Client: The target is the Rap1a immunity protein domain-containing protein from Massilia horti: MIFGLLVVVGGYAAGAGKTILFPPQLSSTDFVRQWRGAPGFPADWPPRVQGDKAYAEGYLAAVVDLTQGTKWCSPAQMEPGERDDRVIYAVEKSPTNTNAAKALLDQYVARFPCQ

The starting antibody Fv, numbered sequentially along its heavy (H:) and light (L:) chains, is: VH: EVQLQQSGAELVKPGASVKLSCTASGFSITRYYMHWVKQRPEQGLEWIGRINLRKGDTKYDPKFQGKATITADTSSNTAYLQLSSLTSEDTAVYYCARSFNLEYWGQGTTLTVSS VL: DIVLTQSQKFMSTSVGDRVSVTCKASQNVEQFLAWYQQKPGQSPKALIYSASERHSGVPDRFTGSGSGTDFTLTISNVQSEDLAEYFCQQDLGIVWTFGGGTKLEIK

Backbone model:
């Protein structure tokens, strides 16, 4: 029992000795879709679409938190929201579907190099 | 195909108001920033402002504060520029454009303010 | 406001030449400078963003350079269809501003 769980479950949780179930890697195309949501105002979106946007926001925040100040540098004069929107627009314009975190980071580095 | 179709030419008298329109196809205006730019033959291009429907905010060049009002109607996928208290200085071509790098522009609307 | 000055209002050149259009910012805009082309009777067309990055479909003969306050658009091997007005624009600040433009004539 620990048996309890030898956790023959098909995944692992990292952290605290737990199994990490690593979800399928999020593609850059799916990230952009989740970020863009649906037509109309966000408050009127179906709950699933609102949830997808919240997931994309947390995903982006993690990439930024890990890499800002070391891999790229935020311009002091630009609002973070506009900075991020520029990166996402650049990812959207790329036809290559790849890992979302890699695509986002590549665009932060390209657009906002440390001076 | 992304397109921005602007309303037709306007001839108006000083002191009046006018509302110019920009109808988008191929994308939802709720997902991108919409910009307005003024052009006079000898004065070049002037950024008026932009609307971000996702956050519900509008930014203006201070020169146009009180002169210009940018709005949108999501059901018709149309952005608007309203100009008030018209003078001869408002005679210009007005463009709408989509963010961020302003890579999509409308065809322009000629406004003539004349007695 | 960040003022962009294009000191050359008019330039004349010949097919095959190299020409440089300059843009000077009143304060540091880092790499946040774009270039636009406007042909007679047309809407502006985006050429360059982030000082040196070409938009898709823009020929390699268009090259942007510079950072901070001094920027240059270089057109190598000028073609007759490059007859246009060229504008710089900064997008660092909340308020965006354009340069006054440079009209390029082709002899």
């Amino acid at each position: 029992m620990i048996f309890g769980l030898l956790v023959v479950v098909g995944g692992y949780a990292a952290g605290a000795g737990k199994t990490i179930l690593f979800p399928p890697q999020l593609s850059s195309t799916d990230f952009v879709r989740q970020w863009r949501g649906a037509p109309g105002f966000p408050a009127d979106w179906p709950p699933r679409v609102q949830g997808d946007k919240a997931y994309a926001e947390g995903y982006l925040a993690a990439v930024v938190d890990l890499t800002q100040g070391t891999k790229w540098c935020s311009p002091a004069q630009m609002e973070p929201g506009e900075r991020d929107d520029r990166v996402i627009y650049a990812v959207e314009k790329s036809p290559t579907n790849t890992n979302a975190a890699k695509a986002l980071l590549d665009q932060y580095v390209a657009r906002f190099p440390c001076q | 195909e992304v397109q921005l179709q602007q309303s037709g030419a306007e001839l108006v008298k000083p002191g009046a108001s006018v509302k110019l329109s920009c109808t988008a196809s191929g994308f939802s205006i709720t997902r991108y920033y919409m910009h307005w730019v003024k052009q006079r033959p000898e004065q070049g291009l002037e950024w008026i402002g932009r609307i971000n429907l996702r956050k519900g905010d509008t930014k203006y060049d201070p020169k146009f504060q009180g002169k210009a009002t940018i709005t949108a109607d999501t059901s018709s996928n149309t952005a608007y520029l309203q100009l008030s208290s018209l003078t001869s200085e408002d005679t210009a071509v007005y463009y709408c454009a989509r963010s961020f790098n302003l890579e999509y522009w409308g065809q322009g609307t000629t406004l003539t303010v004349s007695s | 406001d960040i003022v962009l000055t294009q000191s050359q209002k008019f330039m004349s050149t010949s097919v095959g030449d190299r020409v440089s259009v300059t843009c000077k910012a009143s304060q540091n805009v880092e790499q946040f400078l774009a270039w636009y082309q406007q042909k007679p009777g047309q809407s502006p067309k985006a050429l360059i963003y982030s000082a040196s990055e070409r938009h898709s479909g823009v020929p390699d003969r268009f090259t942007g350079s510079g950072s901070g306050t001094d920027f240059t658009l270089t057109i190598s091997n000028v073609q007759s269809e490059d007859l246009a007005e060229y504008f710089c624009q900064q997008d660092l600040g909340i308020v965006w501003t354009f340069g006054g433009g440079t009209k390029l004539e082709i002899k």

Consultant: All structures and binding effects here are computed predictions, not measurements.

Client: What does H:Arg98→Pro do?

Consultant: The arginine hydrogen-bonds to target Tyr89, and its replacement is predicted to weaken binding. Proline makes no lasting contact, and H:Tyr33 loses its bond to target Asp85; both losses probably matter.

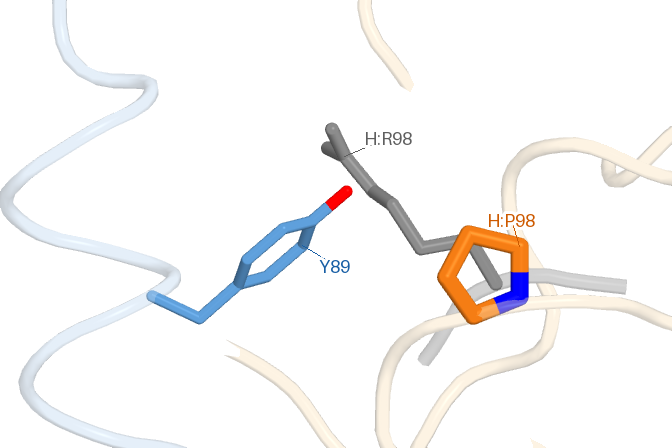
H:Arg98→Pro near Tyr89, with the old side chain gray, the new orange and the target blue. The close-ups each come from a single predicted structure, whose polar contacts are dashed; only those that persist from model to model count as bonds in the text.

Client: And H:Thr30→Ser, H:Phe100→Gly and H:Tyr104→Pro?

Consultant: On the target, the threonine hydrogen-bonds to Gly40's backbone, the phenylalanine lies against Asp85, Arg86 and Tyr89, and the tyrosine grazes Lys93. This variant is expected to reduce affinity. The pose shifts and glycine only skims that helix, so the missing phenylalanine ring is one plausible cause.

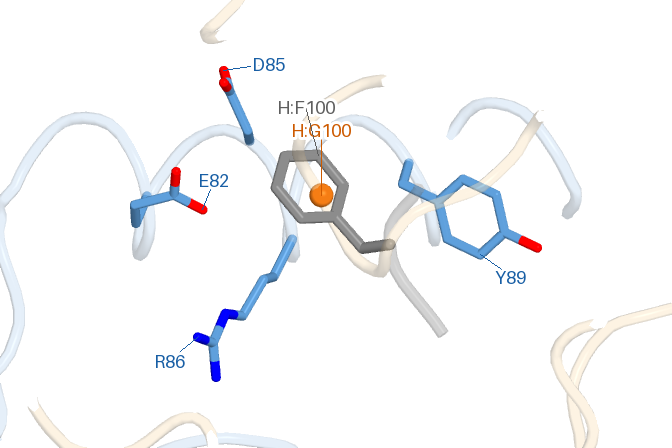
H:Phe100→Gly beside target Glu82, Asp85, Arg86 and Tyr89.

Client: What about H:Thr30→Lys with L:Ile94→Thr?

Consultant: H:Thr30 bonds to target Gly40, while the isoleucine brushes Glu79. The variant is predicted to bind more weakly. Both new residues make only faint contact, and losing the backbone bond may be the cost.

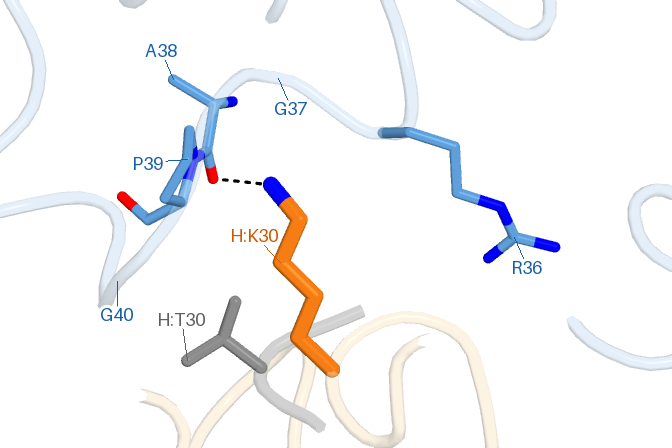
H:Thr30→Lys beside target Arg36 through Gly40.

Client: How do H:Tyr32→His, H:Leu53→Gly and L:Phe32→Tyr fare?

Consultant: The tyrosine engages target Tyr89 and Glu92, the leucine grazes Phe41, and the phenylalanine nestles against Pro75, Met78 and Phe112. Together the replacements are predicted to weaken binding greatly. No reliable pose emerges to explain why.

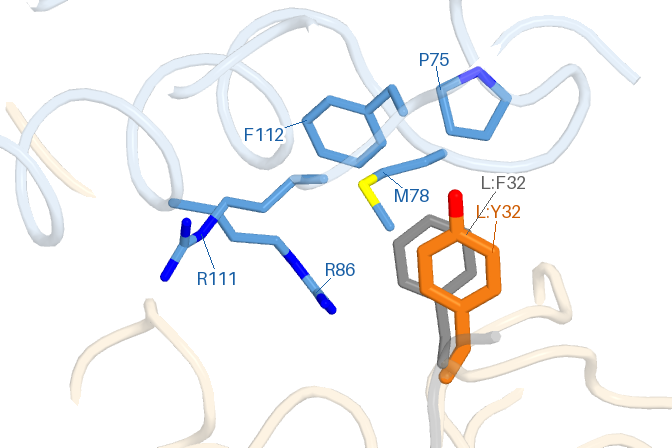
L:Phe32→Tyr among target Pro75, Met78 and Phe112.

Client: And L:Leu92→Tyr alone?

Consultant: Leucine rests against target Gln77. The replacement is expected to reduce affinity sharply. Tyrosine keeps that contact, but H:Tyr32 leaves target Tyr89 and L:Gln31 loses its bond to Gln115, suggesting that the larger ring disturbs the overall fit.

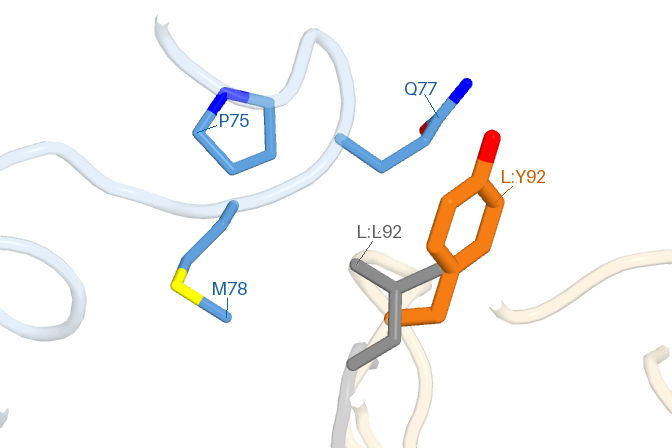
L:Leu92→Tyr near target Pro75, Gln77 and Met78.

Client: What happens with L:Tyr49→Phe?

Consultant: This framework tyrosine lightly touches target Arg111. Removing its hydroxyl is predicted to weaken binding. The local contact is unchanged and explains little; elsewhere, lost contacts with target Tyr89, Asp85 and Gln115 may outweigh new salt bridges.

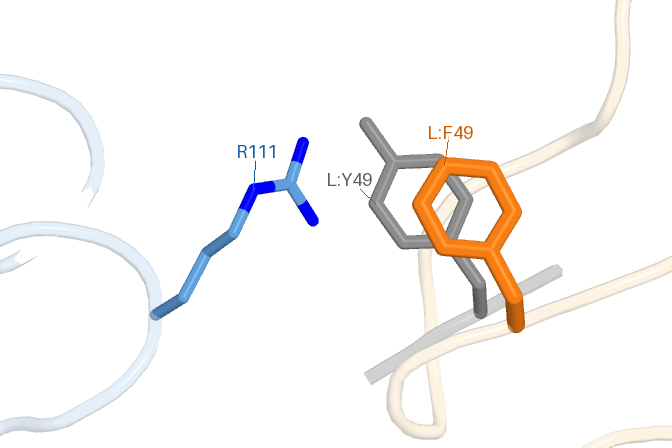
L:Tyr49→Phe beside target Arg111.

Client: What of H:Arg31→Pro, H:Arg54→Ala and H:Glu103→Val?

Consultant: H:Arg31 lies along target Arg36 to Ala38, while the others form salt bridges with Asp85 and Lys93, respectively. The variant is predicted to bind far more weakly. It has no dependable pose, perhaps because so many polar partners disappear together.

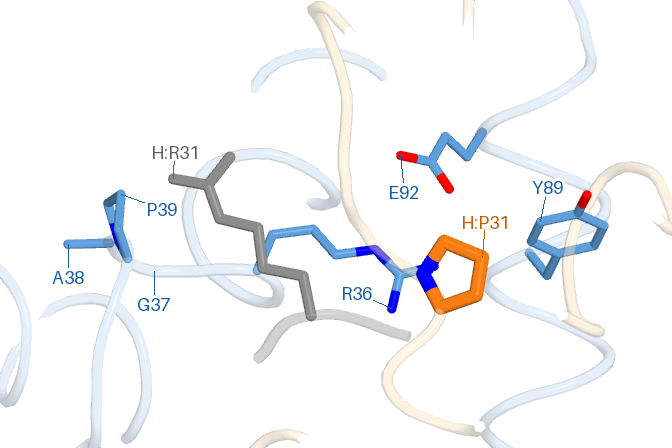
H:Arg31→Pro, laid onto the working design's pose, near target Arg36 through Pro39.

Client: And H:Thr30→Leu, H:Tyr104→Val and L:Ser50→Glu?

Consultant: The threonine bonds to target Gly40; the tyrosine and serine just reach Lys93 and Arg111. This set is expected to reduce affinity. Glutamate bridges to target Arg86 and Arg111 and leucine meets Pro42, but the pose shifts, and lost bonds to Gly40, Arg36 and Asp85 may cost more.

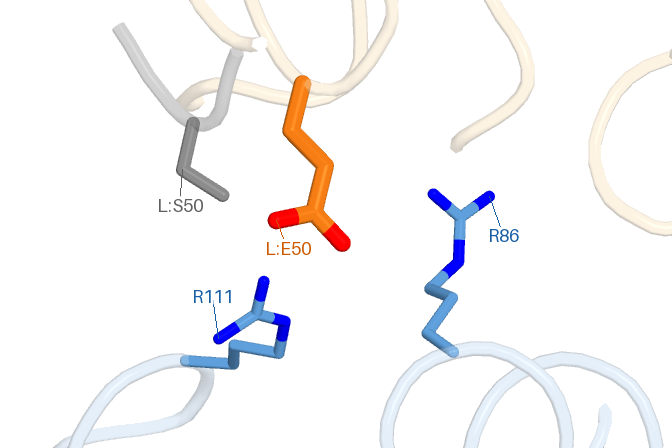
L:Ser50→Glu with target Arg86 and Arg111.

Client: What does L:Ser50→Asn do?

Consultant: Serine has only a glancing contact with target Arg111, and predicted binding stays about the same. Asparagine is similarly peripheral, which may explain the tolerance. The working design keeps serine.

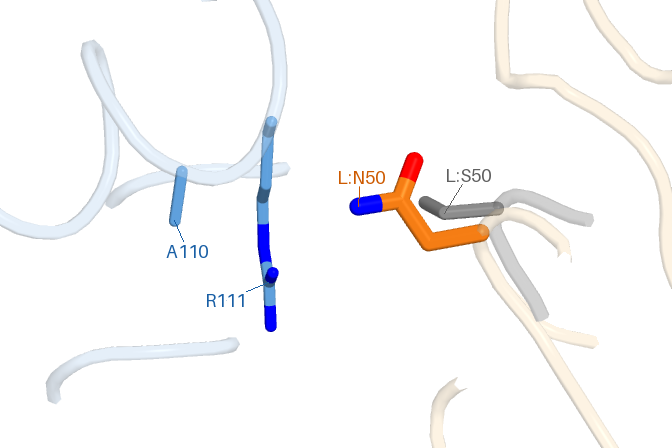
L:Ser50→Asn near target Ala110 and Arg111.

Client: How about H:Tyr32→His with L:Tyr49→Arg?

Consultant: H:Tyr32 contacts target Tyr89 and Glu92, and L:Tyr49 brushes Arg111. Expected affinity hardly changes, so neither replacement is kept. Histidine retains Tyr89 but loses the Glu92 bond, and arginine sits near the like-charged Arg111. New packing of H:Tyr33 against target Asp85 may compensate.

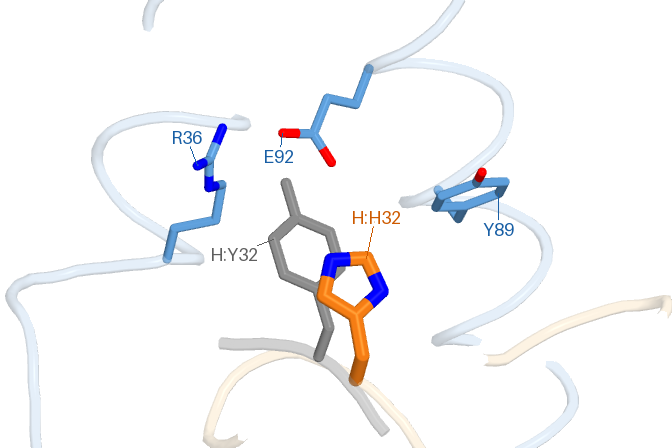
H:Tyr32→His among target Arg36, Tyr89 and Glu92.

Client: And H:Phe100→Leu, L:Tyr49→Phe and L:Leu92→Phe?

Consultant: The originals meet the target's Asp85–Tyr89 stretch, Arg111 (faintly) and Gln77, respectively. Binding is predicted to weaken severely, with no trustworthy pose. A ring at L:92 may again fit poorly, though its effect is not isolated.

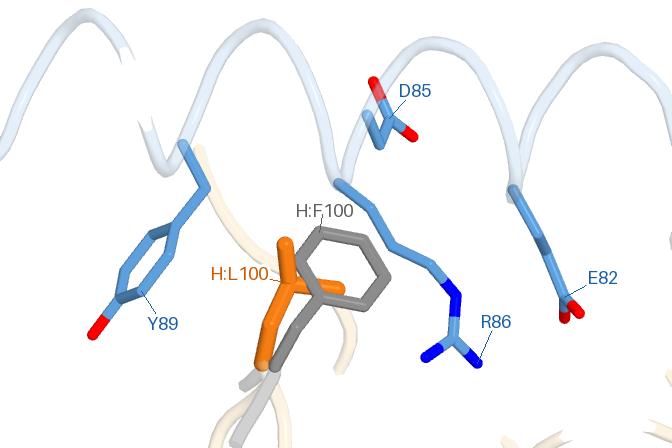
H:Phe100→Leu beside target Asp85, Arg86 and Tyr89.

Client: What about L:Tyr49→Lys with L:Gly93→Ser?

Consultant: The tyrosine grazes target Arg111, and the glycine has no stable partner. This variant is predicted to bind more tightly and becomes the working design. Serine presses against target Gln77 and hydrogen-bonds to it. That seems likelier to help than lysine beside the positive Arg111, but neither is tested alone.

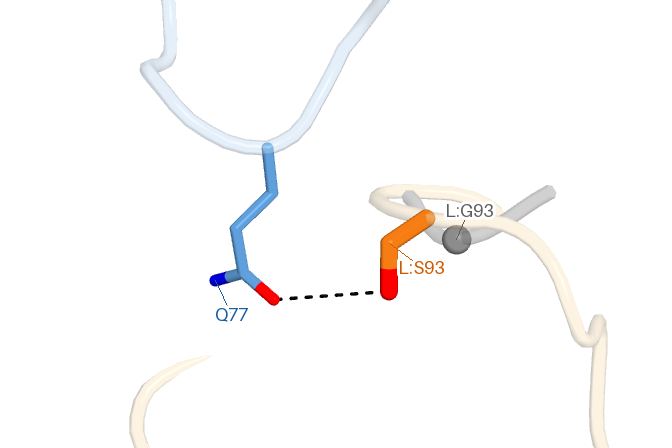
L:Gly93→Ser beside target Gln77.

Client: What follows from H:Arg50→Thr?

Consultant: The arginine only skims target Glu79. Its replacement is expected to reduce affinity greatly, leaving no reliable pose. So faint a contact does not explain this, although positive charge may matter near this acidic stretch.

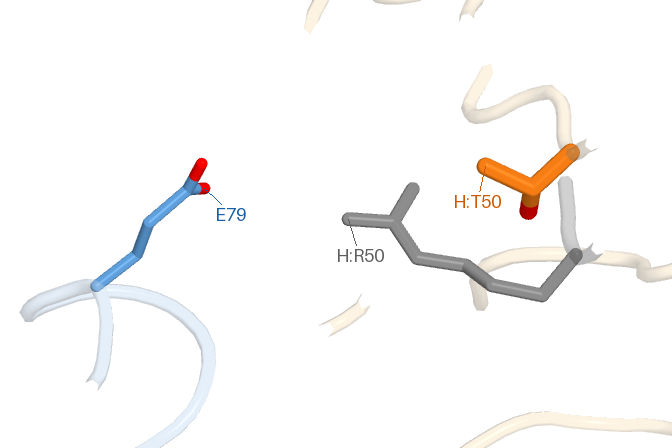
H:Arg50→Thr near target Glu79.

Client: And H:Asp57→Asn with L:Phe32→Tyr?

Consultant: The aspartate sits near the target's like-charged Glu79, and the phenylalanine against Pro75, Met78 and Phe112. The pair is predicted to weaken binding. Asparagine has no regular partner; tyrosine keeps the packing and bonds to target Arg111's backbone, but L:Ser93 loses its packing against Gln77. Possibly the hydroxyl suits this hydrophobic patch poorly.

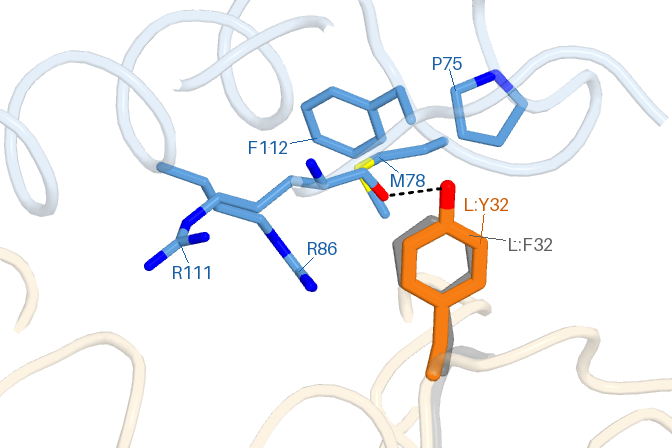
L:Phe32→Tyr with target Pro75, Met78, Arg111 and Phe112.

Client: How does H:Arg31→Gly fare?

Consultant: The arginine leans on target Arg36 and bonds to it through its own backbone. Glycine is expected to enhance affinity and joins the working design. The backbone bond survives, while H:Tyr32 gains contact with target Arg36, H:Arg50 with Glu82 and H:Tyr104 with Lys93. Removing a bulky positive side chain probably lets the interface settle.

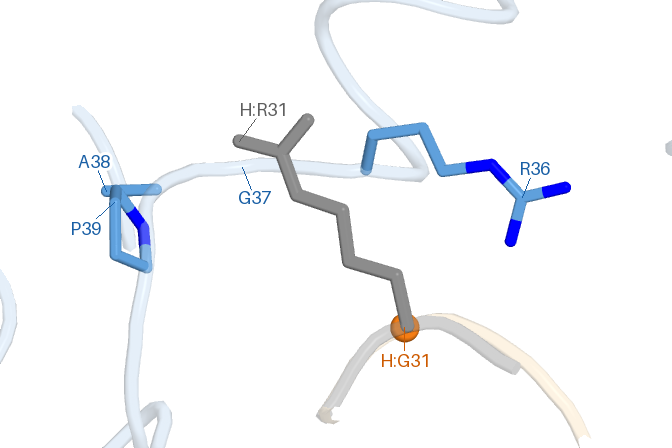
H:Arg31→Gly beside target Arg36 through Pro39.

Client: What of H:Tyr32→Asn, H:Leu53→Phe and L:Ser93→Asn?

Consultant: The tyrosine now engages target Arg36, Tyr89 and Glu92, the leucine Phe41, and the serine Gln77. Much weaker binding is predicted. L:Asn93 holds Gln77, but both heavy-chain positions disengage and bonds to target Gly40 and Lys93 vanish, which points toward the heavy-chain replacements.

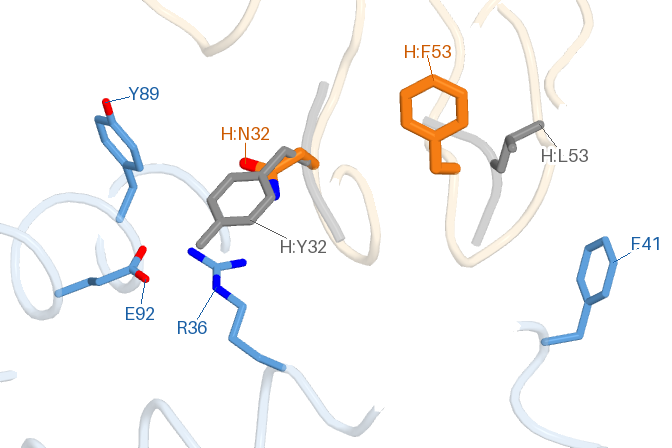
H:Tyr32→Asn and H:Leu53→Phe near target Arg36, Phe41, Tyr89 and Glu92.

Client: And H:Tyr33→Leu, L:Lys49→Glu and L:His55→Asn?

Consultant: The tyrosine touches and hydrogen-bonds to target Asp85, the lysine lies near Arg111, and the histidine has no lasting contact. These replacements are predicted to strengthen binding, and all enter the working design. Leucine still meets Asp85, asparagine stays unengaged, and glutamate forms a salt bridge with Arg111. Turning repulsion into attraction plausibly helps, though the credit cannot be divided.

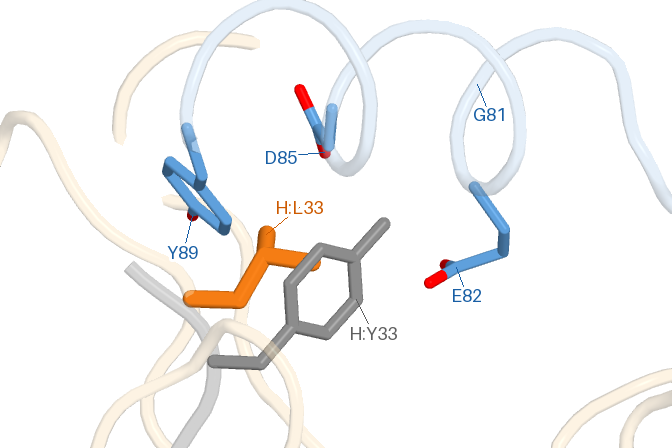
H:Tyr33→Leu near target Glu82, Asp85 and Tyr89.

Client: What about H:Leu33→Phe, H:Arg54→Ser and H:Phe100→Ile?

Consultant: The leucine meets target Asp85, the arginine holds Trp35, Lys53 and Glu57, and the phenylalanine covers Arg86 and Tyr89. The variant is predicted to bind far more weakly. H:Phe33 and H:Ile100 still lie against the helix, but serine scarcely reaches the target. Losing arginine's hydrogen bond and salt bridge is a likely contributor.

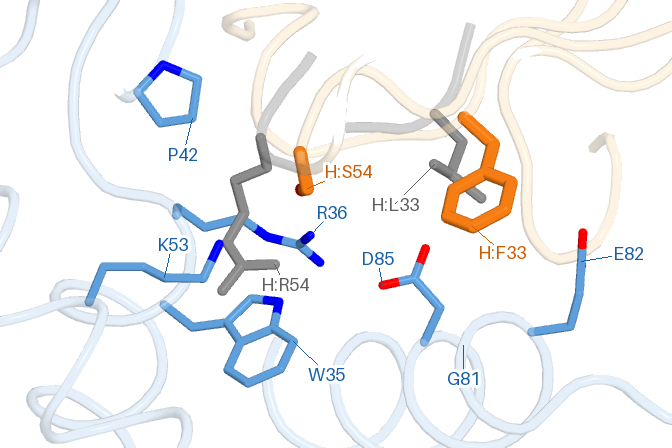
H:Arg54→Ser and H:Leu33→Phe near target Trp35, Lys53, Glu82 and Asp85.

Client: Which design comes out best overall?

Consultant: The one carrying H:Arg31→Gly, H:Tyr33→Leu, L:Tyr49→Glu, L:His55→Asn and L:Gly93→Ser, which is predicted to bind far more tightly than the start: VH: EVQLQQSGAELVKPGASVKLSCTASGFSITGYLMHWVKQRPEQGLEWIGRINLRKGDTKYDPKFQGKATITADTSSNTAYLQLSSLTSEDTAVYYCARSFNLEYWGQGTTLTVSS VL: DIVLTQSQKFMSTSVGDRVSVTCKASQNVEQFLAWYQQKPGQSPKALIESASERNSGVPDRFTGSGSGTDFTLTISNVQSEDLAEYFCQQDLSIVWTFGGGTKLEIK

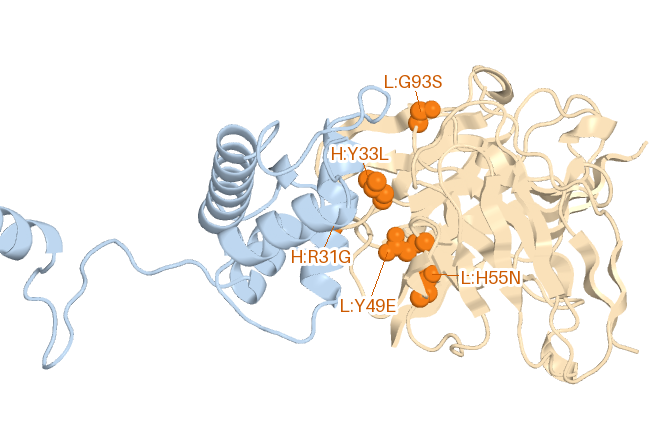
The final complex, with the target pale blue, the binder pale orange and changed side chains as orange spheres.

Client: So what does this target want from a binder?

Consultant: The predictions favor aromatic rings at three places: H:Phe100 against target Arg86 and Tyr89, H:Tyr32 against Arg36 and Glu92, and L:Phe32 on the Pro75, Met78 and Phe112 patch. Around them they favor complementary charges. H:Arg50, H:Arg54 and H:Lys59 pair with target Glu82, Glu57 and Glu79, while H:Glu103, L:Glu49 and L:Asp91 pair with Lys93, Arg111 and Arg86. Small residues suit the loops, with H:Thr30 at target Gly40, H:Gly31 at Arg36 and L:Ser93 at Gln77.

They disfavor proline at H:98, aromatic bulk at L:92 and threonine in place of H:Arg50. Less certainly, since the replacements come in groups, they also disfavor tyrosine at L:32 and shrinking H:Arg54 or H:Phe100.